# Nanobody designs against a Pseudomonadota helix-turn-helix domain protein

Target sequence: MSINIYFGRVVKQLRDTNRLSQEALAERADLNRTYLGEVERGVAIPSLATISKIATALNLPTSDLIARSERLLHDEKSRSELARVD

Starting nanobody (VHH): EVQLVESGGGQVETGGSLRLSCQASGSTFSRYLIAWFRQRPGKEREFVATIGSVILTTTYGSSVKGRFTISRDNAKSTVYLQMNSLKPEDTAVYYCYAKYFSTKSWGQGTQVTVSS

Structure prediction before any mutation:
């Protein structure tokens, strides 16, 4: 559930880094543009197959995309904890 | 495990600027969330700024927001803290902190002294 939000943020960041629109990435991944938008916002829950199609379109191993998502989740938890001590 | 060494501390007048560096050695620096903390005289260590490892999101303590800027250069395994508009209240030992899941590492600290 929460990992899906961080996955979506990672996809958006990598898409921006590659200078791709949602439409361009969706075309590369053989996905509907509206659905990719829902994935990026954490509204849709992508299947493993969908995650793999996105990773391939971004020229990354599927495992790398998932690992980045997990690190982002942990970064955000850590950041919130550190800022509360302020 | 990552080892951290701070540098760039020193004495500066009120209104001045300093740039702190945190040089990392050891394992993959780019995986770590990096933060700066400080310990003011007679106070507990307090959060100053942090920068994430993936999206590089920055967060600042309320007392330094707008004056301090954290940044990182993964190619040089270095994190910076640009401190502008310094005040006597910023006098402290500044510590670099790295976190990756349960792994945590602290630097030894660098003294910053802001004179009136």
């Amino acid at each position: 559930m929460s990992i899906n939000i961080y996955f979506g943020r990672v996809v958006k960041q990598l898409r921006d880094t590659n200078r791709l629109s949602q439409e361009a990435l969706a075309e590369r991944a053989d996905l509907n543009r509206t659905y990719l938008g829902e994935v990026e916002r954490g509204v849709a829950i992508p299947s493993l197959a969908t995650i793999s199609k996105i990773a391939t379109a971004l020229n990354l191993p599927t495992s790398d995309l998932i690992a980045r998502s997990e690190r982002l989740l942990h970064d955000e938890k850590s950041r919130s904890e550190l800022a509360r001590v302020d | 495990e990552v080892q951290l060494v701070e540098s760039g501390g020193g004495q500066v007048e009120t209104g001045g600027s300093l740039r702190l560096s945190c040089q990392a050695s050891g394992s993959t620096f780019s995986r770590y969330l990096i933060a700066w903390f400080r310990q003011r005289p007679g106070k507990e260590r307090e959060f100053v700024a942090t920068i994430g490892s993936v999206i590089l999101t920055t967060t600042y303590g309320s007392s330094v927001k707008g004056r301090f800027t954290i940044s990182r250069d993964n190619a040089k395994s270095t994190v910076y803290l640009q401190m502008n508009s310094l005040k006597p209240e910023d006098t402290a030992v500044y510590y670099c902190y790295a976190k990756y899941f349960s792994t945590k590492s602290w630097g030894q600290g660098t003294q910053v002294t802001v004179s009136s």

The site lay mainly along the target's helical stretch from R68 to A83, with V10 and Q13 from an earlier helix and D86 in a loop. The starting binder's CDR2 met target Q13, R71, L72, D75 and R79, and its L33 in CDR1 lay against D75 and R79. CDR3 reached target E70, R71, H74, S78 and E81, while binder F37, F47 and Y97 covered target L82.

Every structure and binding outcome here came from computation, and none was measured. Residues are numbered sequentially along each chain, without an antibody numbering scheme. All mutations were in the binder, each set made on and compared with the best sequence so far, called the working design.

## 1. S30N/T50E/S53A

The S30N/T50E/S53A form of the binder was predicted to grip the target far less tightly, and no reliable pose emerged. In CDR2, S53 had hydrogen-bonded to target D75 and T50 had rested against target R79, while S30 in CDR1 only grazed target R71. Losing the S53 hydroxyl or burying a charge at 50 could each have been costly.

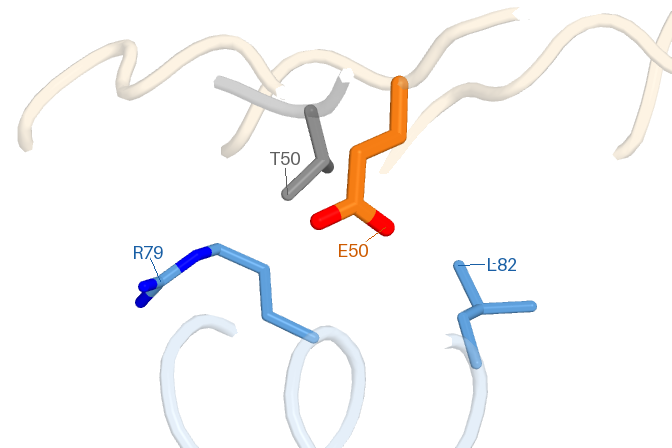
T50E near target R79 and L82, with the old side chain in gray, the new one in orange and target residues in blue. Only one of the repeated predictions is pictured each time, with dashes for its possible hydrogen bonds; a bond that most other predictions lack is treated as absent in the text.

## 2. R31E/L33I/K99L

When R31E/L33I/K99L was modeled, the complex was greatly destabilized and had no dependable arrangement. K99 in CDR3 had made a hydrogen bond to target S78 and a salt bridge to target E81, neither possible for a leucine side chain. Isoleucine's earlier branch may also have fitted poorly where L33 met target D75 and R79. Binder R31 had made little contact.

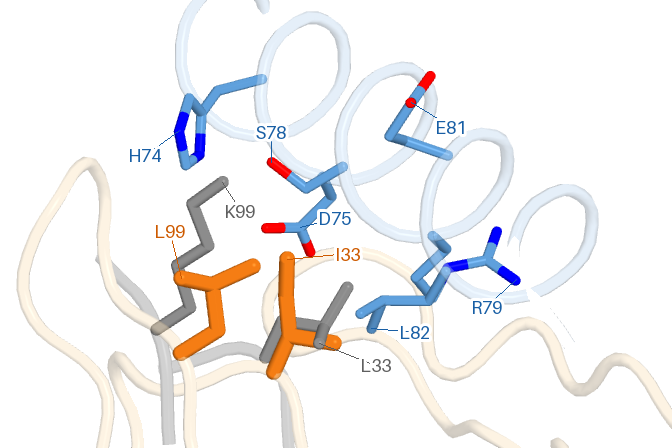
L33I and K99L with target H74, D75, S78, R79, E81 and L82.

## 3. I55P/Y97M

I55P/Y97M against the working design gave a large predicted advantage to the working design. The variant could not be placed confidently. I55 had lain against target R9, Q13 and L72, and Y97 against target L82. Proline may have distorted CDR2, and methionine removed an aromatic surface from CDR3.

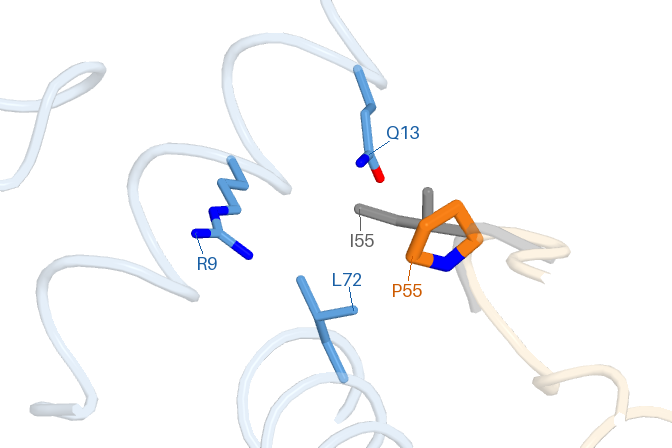
I55P beside target R9, Q13 and L72.

## 4. G52L/F101W

With G52L/F101W, predicted affinity worsened, and the pose was uncertain. G52 in CDR2 had sat just off target D75, and F101 in CDR3 against target E70 and H74. Both replacements added bulk, so crowding at either spot was plausible.

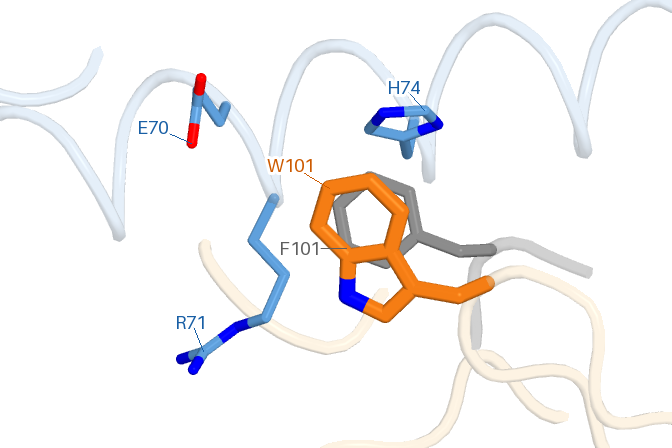
F101W beside target E70, R71 and H74.

## 5. T50V

The T50V mutant showed enhanced binding in the model and became the working design. Valine kept threonine's contact with target R79, and binder L33 gained one with target S78. The swap replaced a hydroxyl with a methyl of similar size, suggesting that nonpolar surface better suited the space between the hydrocarbon stem of target R79 and nearby L82.

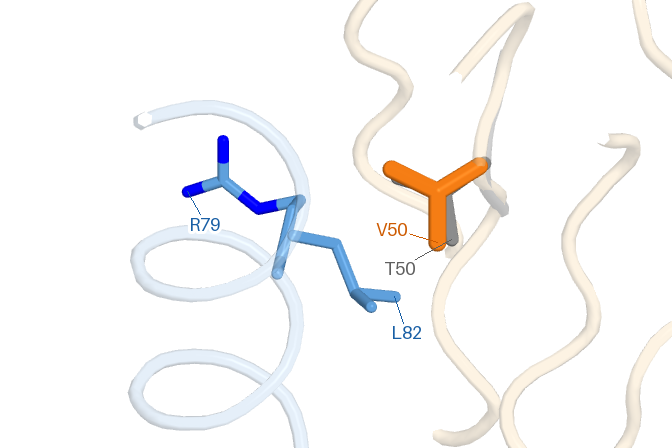
T50V with target R79 and L82.

## 6. I34M/I55L/T57A

I34M/I55L/T57A appeared to improve predicted binding and was carried forward. In CDR2, L55 still met target Q13 and L72, and the smaller A57 still met target R79. Position 34 in CDR1 made no lasting target contact in either form. Binder R31 settled against target R71, while L33 lost its packing on target S78 and R79, and T59 its packing on R79. These shifts did not clearly explain the gain or single out one mutation.

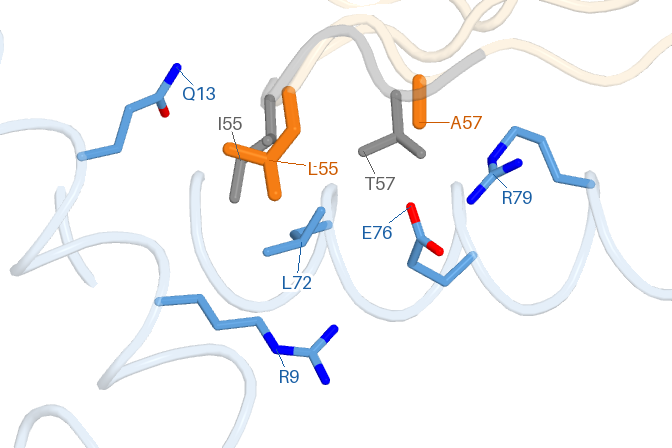
I55L and T57A with target R9, Q13, L72, E76 and R79.

## 7. V50F

The V50F form was predicted to hold the target about as tightly, so V50 stayed. Valine had touched target R79 and L82, whereas phenylalanine touched D75 and R79. Binder Y97 regained target L82, K99 regained its salt bridge to target E81, and T59 replaced A57 in packing on target R79. The position seemed to accept a larger hydrophobic group without profiting from it.

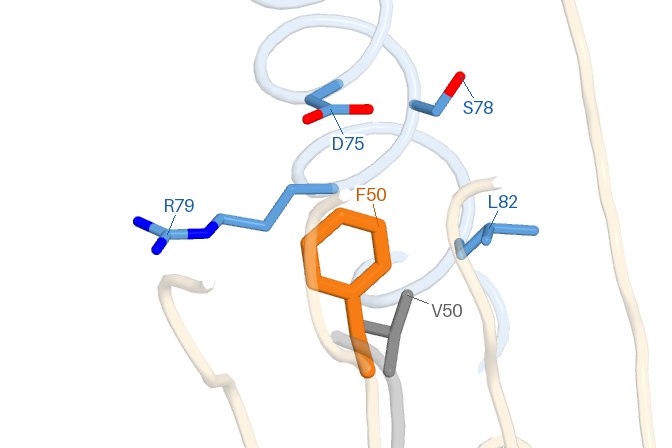
V50F among target D75, S78, R79 and L82.

## 8. G52N/T59S

Modeling G52N/T59S strongly destabilized the complex. Locally, little looked amiss: N52 packed against target D75 and hydrogen-bonded to E76, and S59 kept the hydrogen bond to target R79. However, binder R31 and F101 both lost target R71. A side chain at 52 may have shifted the binder on the helix, though T59S could also have contributed.

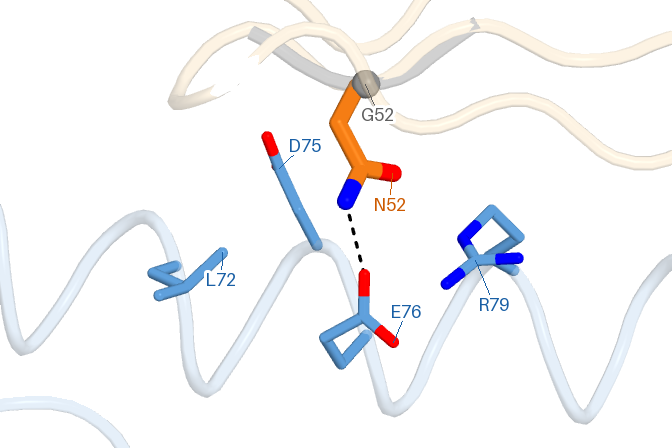
G52N with target L72, D75, E76 and R79.

## 9. L33T/G52H/T58N

Between L33T/G52H/T58N and the working design, the prediction heavily favored the working design, and the variant found no convincing pose. Threonine shortened the side chain that had reached target D75 from position 33, and histidine put a ring where G52 had skirted target D75 and R79. Either might have spoiled the fit. T58 in CDR2 had only brushed target R79.

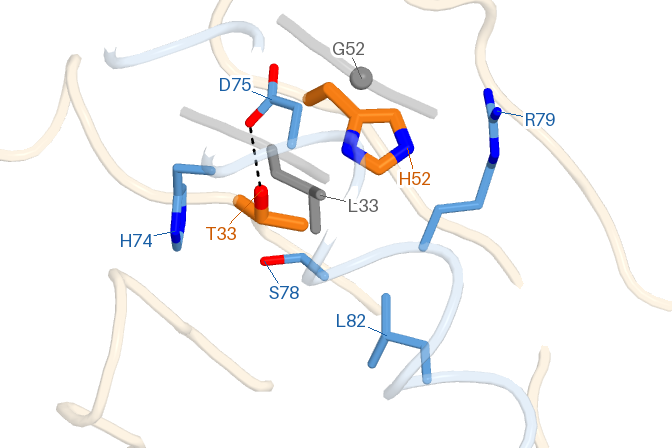
L33T and G52H with target H74, D75, S78, R79 and L82.

## 10. R31G/V54I

For R31G/V54I, computed affinity fell. Glycine gave up most of the packing on target R71, and binder Y100 lost that contact too. In CDR2, I54 kept target R71, L72 and the backbone hydrogen bond to D75, but lacked V54's contact with R68 and backbone bond to Q13. New contacts at target S78, E81 and L82 apparently did not compensate.

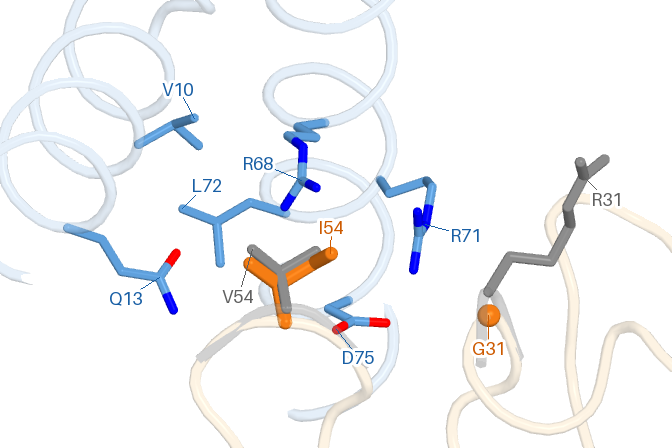
V54I and R31G with target V10, Q13, R68, R71, L72 and D75.

## 11. L55W/T59Y/F101L

The L55W/T59Y/F101L mutant had sharply diminished predicted binding and no trustworthy pose. Large rings replaced L55, which had fitted against target Q13 and L72, and T59, which had hydrogen-bonded to target R79. F101L removed the ring spanning target E70, R71 and H74. Crowding in CDR2 and lost coverage in CDR3 were both possible causes.

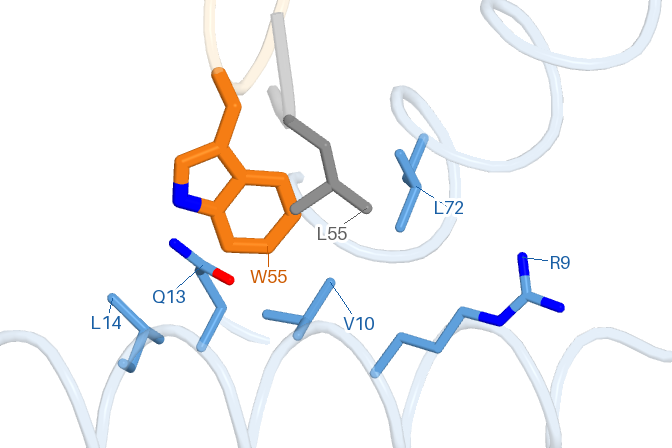
L55W with target R9, V10, Q13, L14 and L72.

## 12. V50T/L55I/A57T

V50T/L55I/A57T appeared to impair modeled binding severely. It restored the starting CDR2, leaving only M34 changed, which suggested that I34M alone had offered little. T50 kept target R79 but lacked valine's contact with L82, I55 added target R9, and T57 stayed on R79. Binder T59, Y97 and K99 also regained contacts, so the fit of the CDR2 side chains probably mattered more than the number of residues touched.

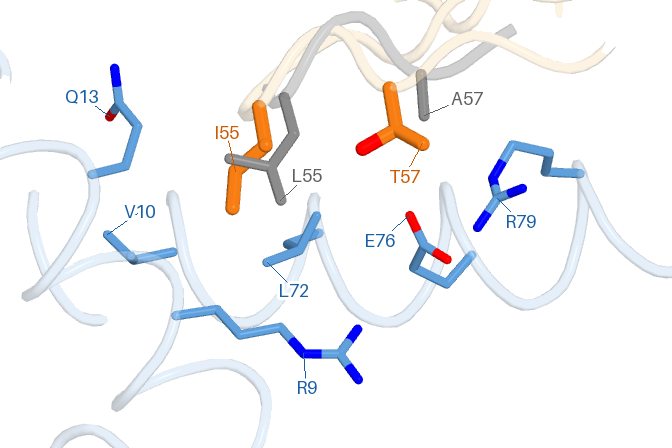
L55I and A57T with target R9, V10, Q13, L72, E76 and R79.

## 13. L33W/A57Y

The L33W/A57Y form was expected to bind much less tightly, and its placement was unresolved. L33 had sat against target D75 and A57 against target R79. At least one of the new aromatic side chains was probably too large for its place against the helix.

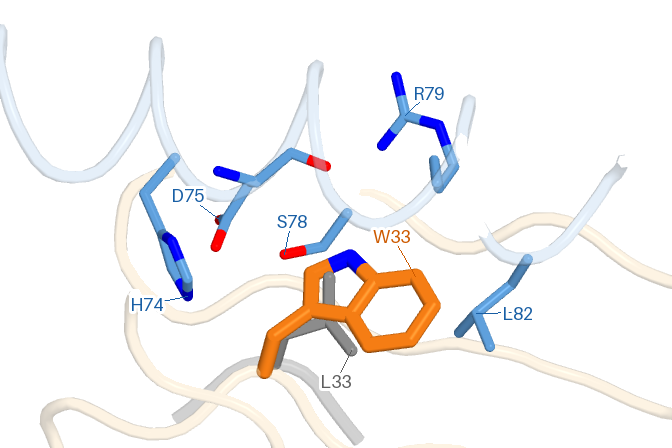
L33W with target H74, D75, S78, R79 and L82.

## 14. S30W/G52E/A57E

When S30W/G52E/A57E was modeled, the complex lost stability. W30 packed on target R71 as binder R31 left it. E52 formed a salt bridge to target R79 but also sat near the acidic D75 and E76, and binder V54 lost its backbone bond to D75. E57 lost alanine's close contact with R79. Repulsion and a disturbed CDR2 may have outweighed the new charge pair.

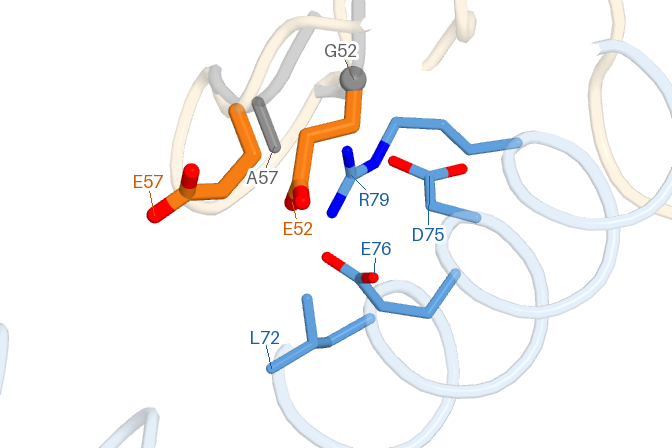
G52E and A57E with target L72, D75, E76 and R79.

## 15. R31K/T59R

Comparing R31K/T59R with the working design, the predicted edge went to the working design. K31 scarcely reached target R71, and R59 exchanged a hydrogen bond to target R79 for a positive charge beside it, which was likely repulsive. Binder Y97 and K99 picked up contacts at target L82, S78 and E81 without offsetting the loss.

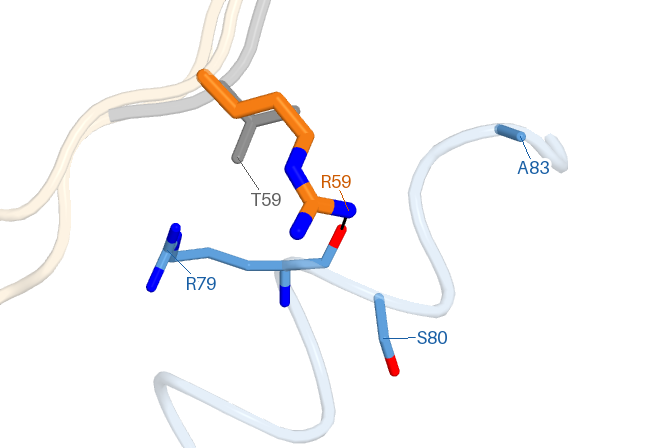
T59R near target R79, S80 and A83.

## 16. R31L/A35V

With R31L/A35V, predicted affinity improved, and this became the working design. In CDR1, L31 kept the packing on target R71 without setting one positive charge against another. V35 reached target L82, which alanine had only grazed, adding hydrophobic cover alongside binder F37 and F47. Either change could have supplied the gain.

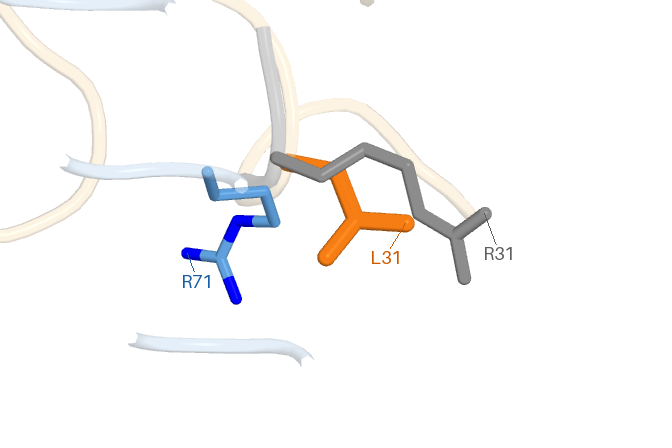
R31L beside target R71.

## 17. T28I/Y100H

The T28I/Y100H mutant roughly preserved computed binding and was not adopted. Position 28 in CDR1 had no persistent target contact before or after. In CDR3, histidine lay against target R71 as tyrosine had, suggesting that either ring could serve.

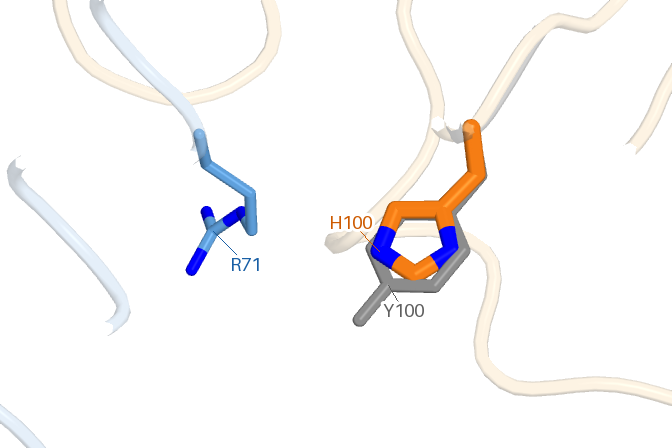
Y100H beside target R71.

## 18. V35A/L55G/A57S

V35A/L55G/A57S appeared to weaken predicted binding greatly. A35 fell almost out of reach of target L82, and G55 lost target L72 and nearly all contact with Q13. S57 still touched target R79. Binder F101 lost target R71, while F47 and Y97 gained target A83 and L82, respectively. Stripping hydrophobic packing from both ends of the site was the likeliest explanation.

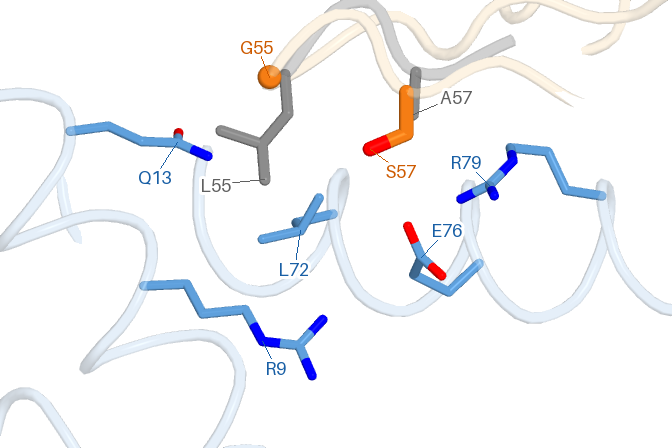
A57S and L55G with target R9, Q13, L72, E76 and R79.

## 19. S30E/L31E

The S30E/L31E form was predicted to grip the target about as tightly, leaving the working design unchanged. E30 remained marginal to the interface, and E31 packed on target R71 as leucine had, without forming a salt bridge. This tolerance hinted that the loss in design 2 owed more to L33I or K99L than to R31E.

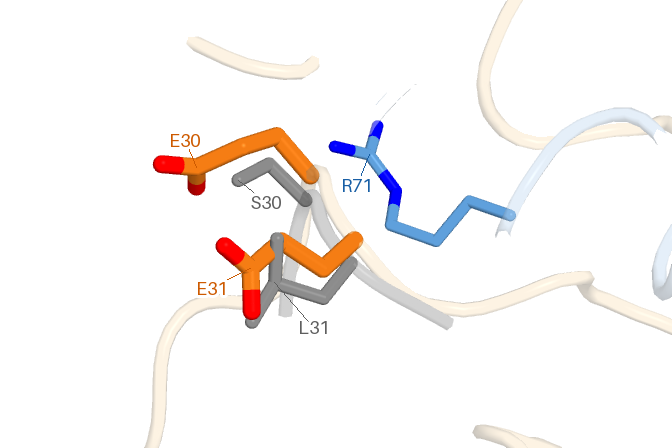
L31E and S30E beside target R71.

## The final design and what the target wants

Design 16 was the best overall, carrying R31L/I34M/A35V/T50V/I55L/T57A. Its predicted binding was far better than that of the starting nanobody, though the modeled interface was only moderately confident.

Final sequence: EVQLVESGGGQVETGGSLRLSCQASGSTFSLYLMVWFRQRPGKEREFVAVIGSVLLATTYGSSVKGRFTISRDNAKSTVYLQMNSLKPEDTAVYYCYAKYFSTKSWGQGTQVTVSS

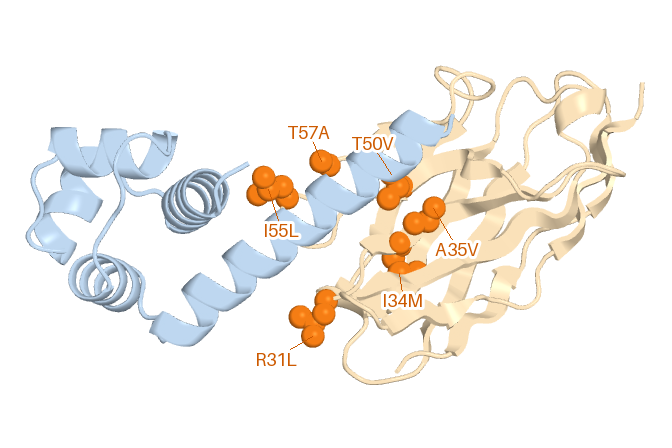
The final complex, with the target in pale blue, the binder in pale orange and side chains that differ from the start as orange spheres.

The predictions favored hydrophobic cover at both ends of the site: binder V35, F37, F47 and V50 around target L82, and binder V54 and L55 against target L72, with L55 also on Q13. Position 50 had the most direct evidence, with valine preferred to threonine and phenylalanine about equal to valine.

Between these patches, the favored binder kept L33 against target D75 and a small A57 against target R79. Its hydrogen bonds ran from S53 and the V54 backbone to target D75, from T59 and the T58 backbone to R79, from K99 to S78 and from S62 to D86. Binder F101 covered target E70, R71 and H74. Also against R71, leucine or glutamate served at binder position 31, and tyrosine or histidine at 100.

The predictions disfavored every design that replaced G52, put large rings at 33, 55, 57 or 59, put glycine or proline at 55, or placed arginine at 59 beside target R79. These mutations all came in combinations, so their individual costs remained uncertain. Overall, the models favored compact, well-fitting nonpolar side chains around the existing hydrogen bonds over added bulk or extra salt bridges.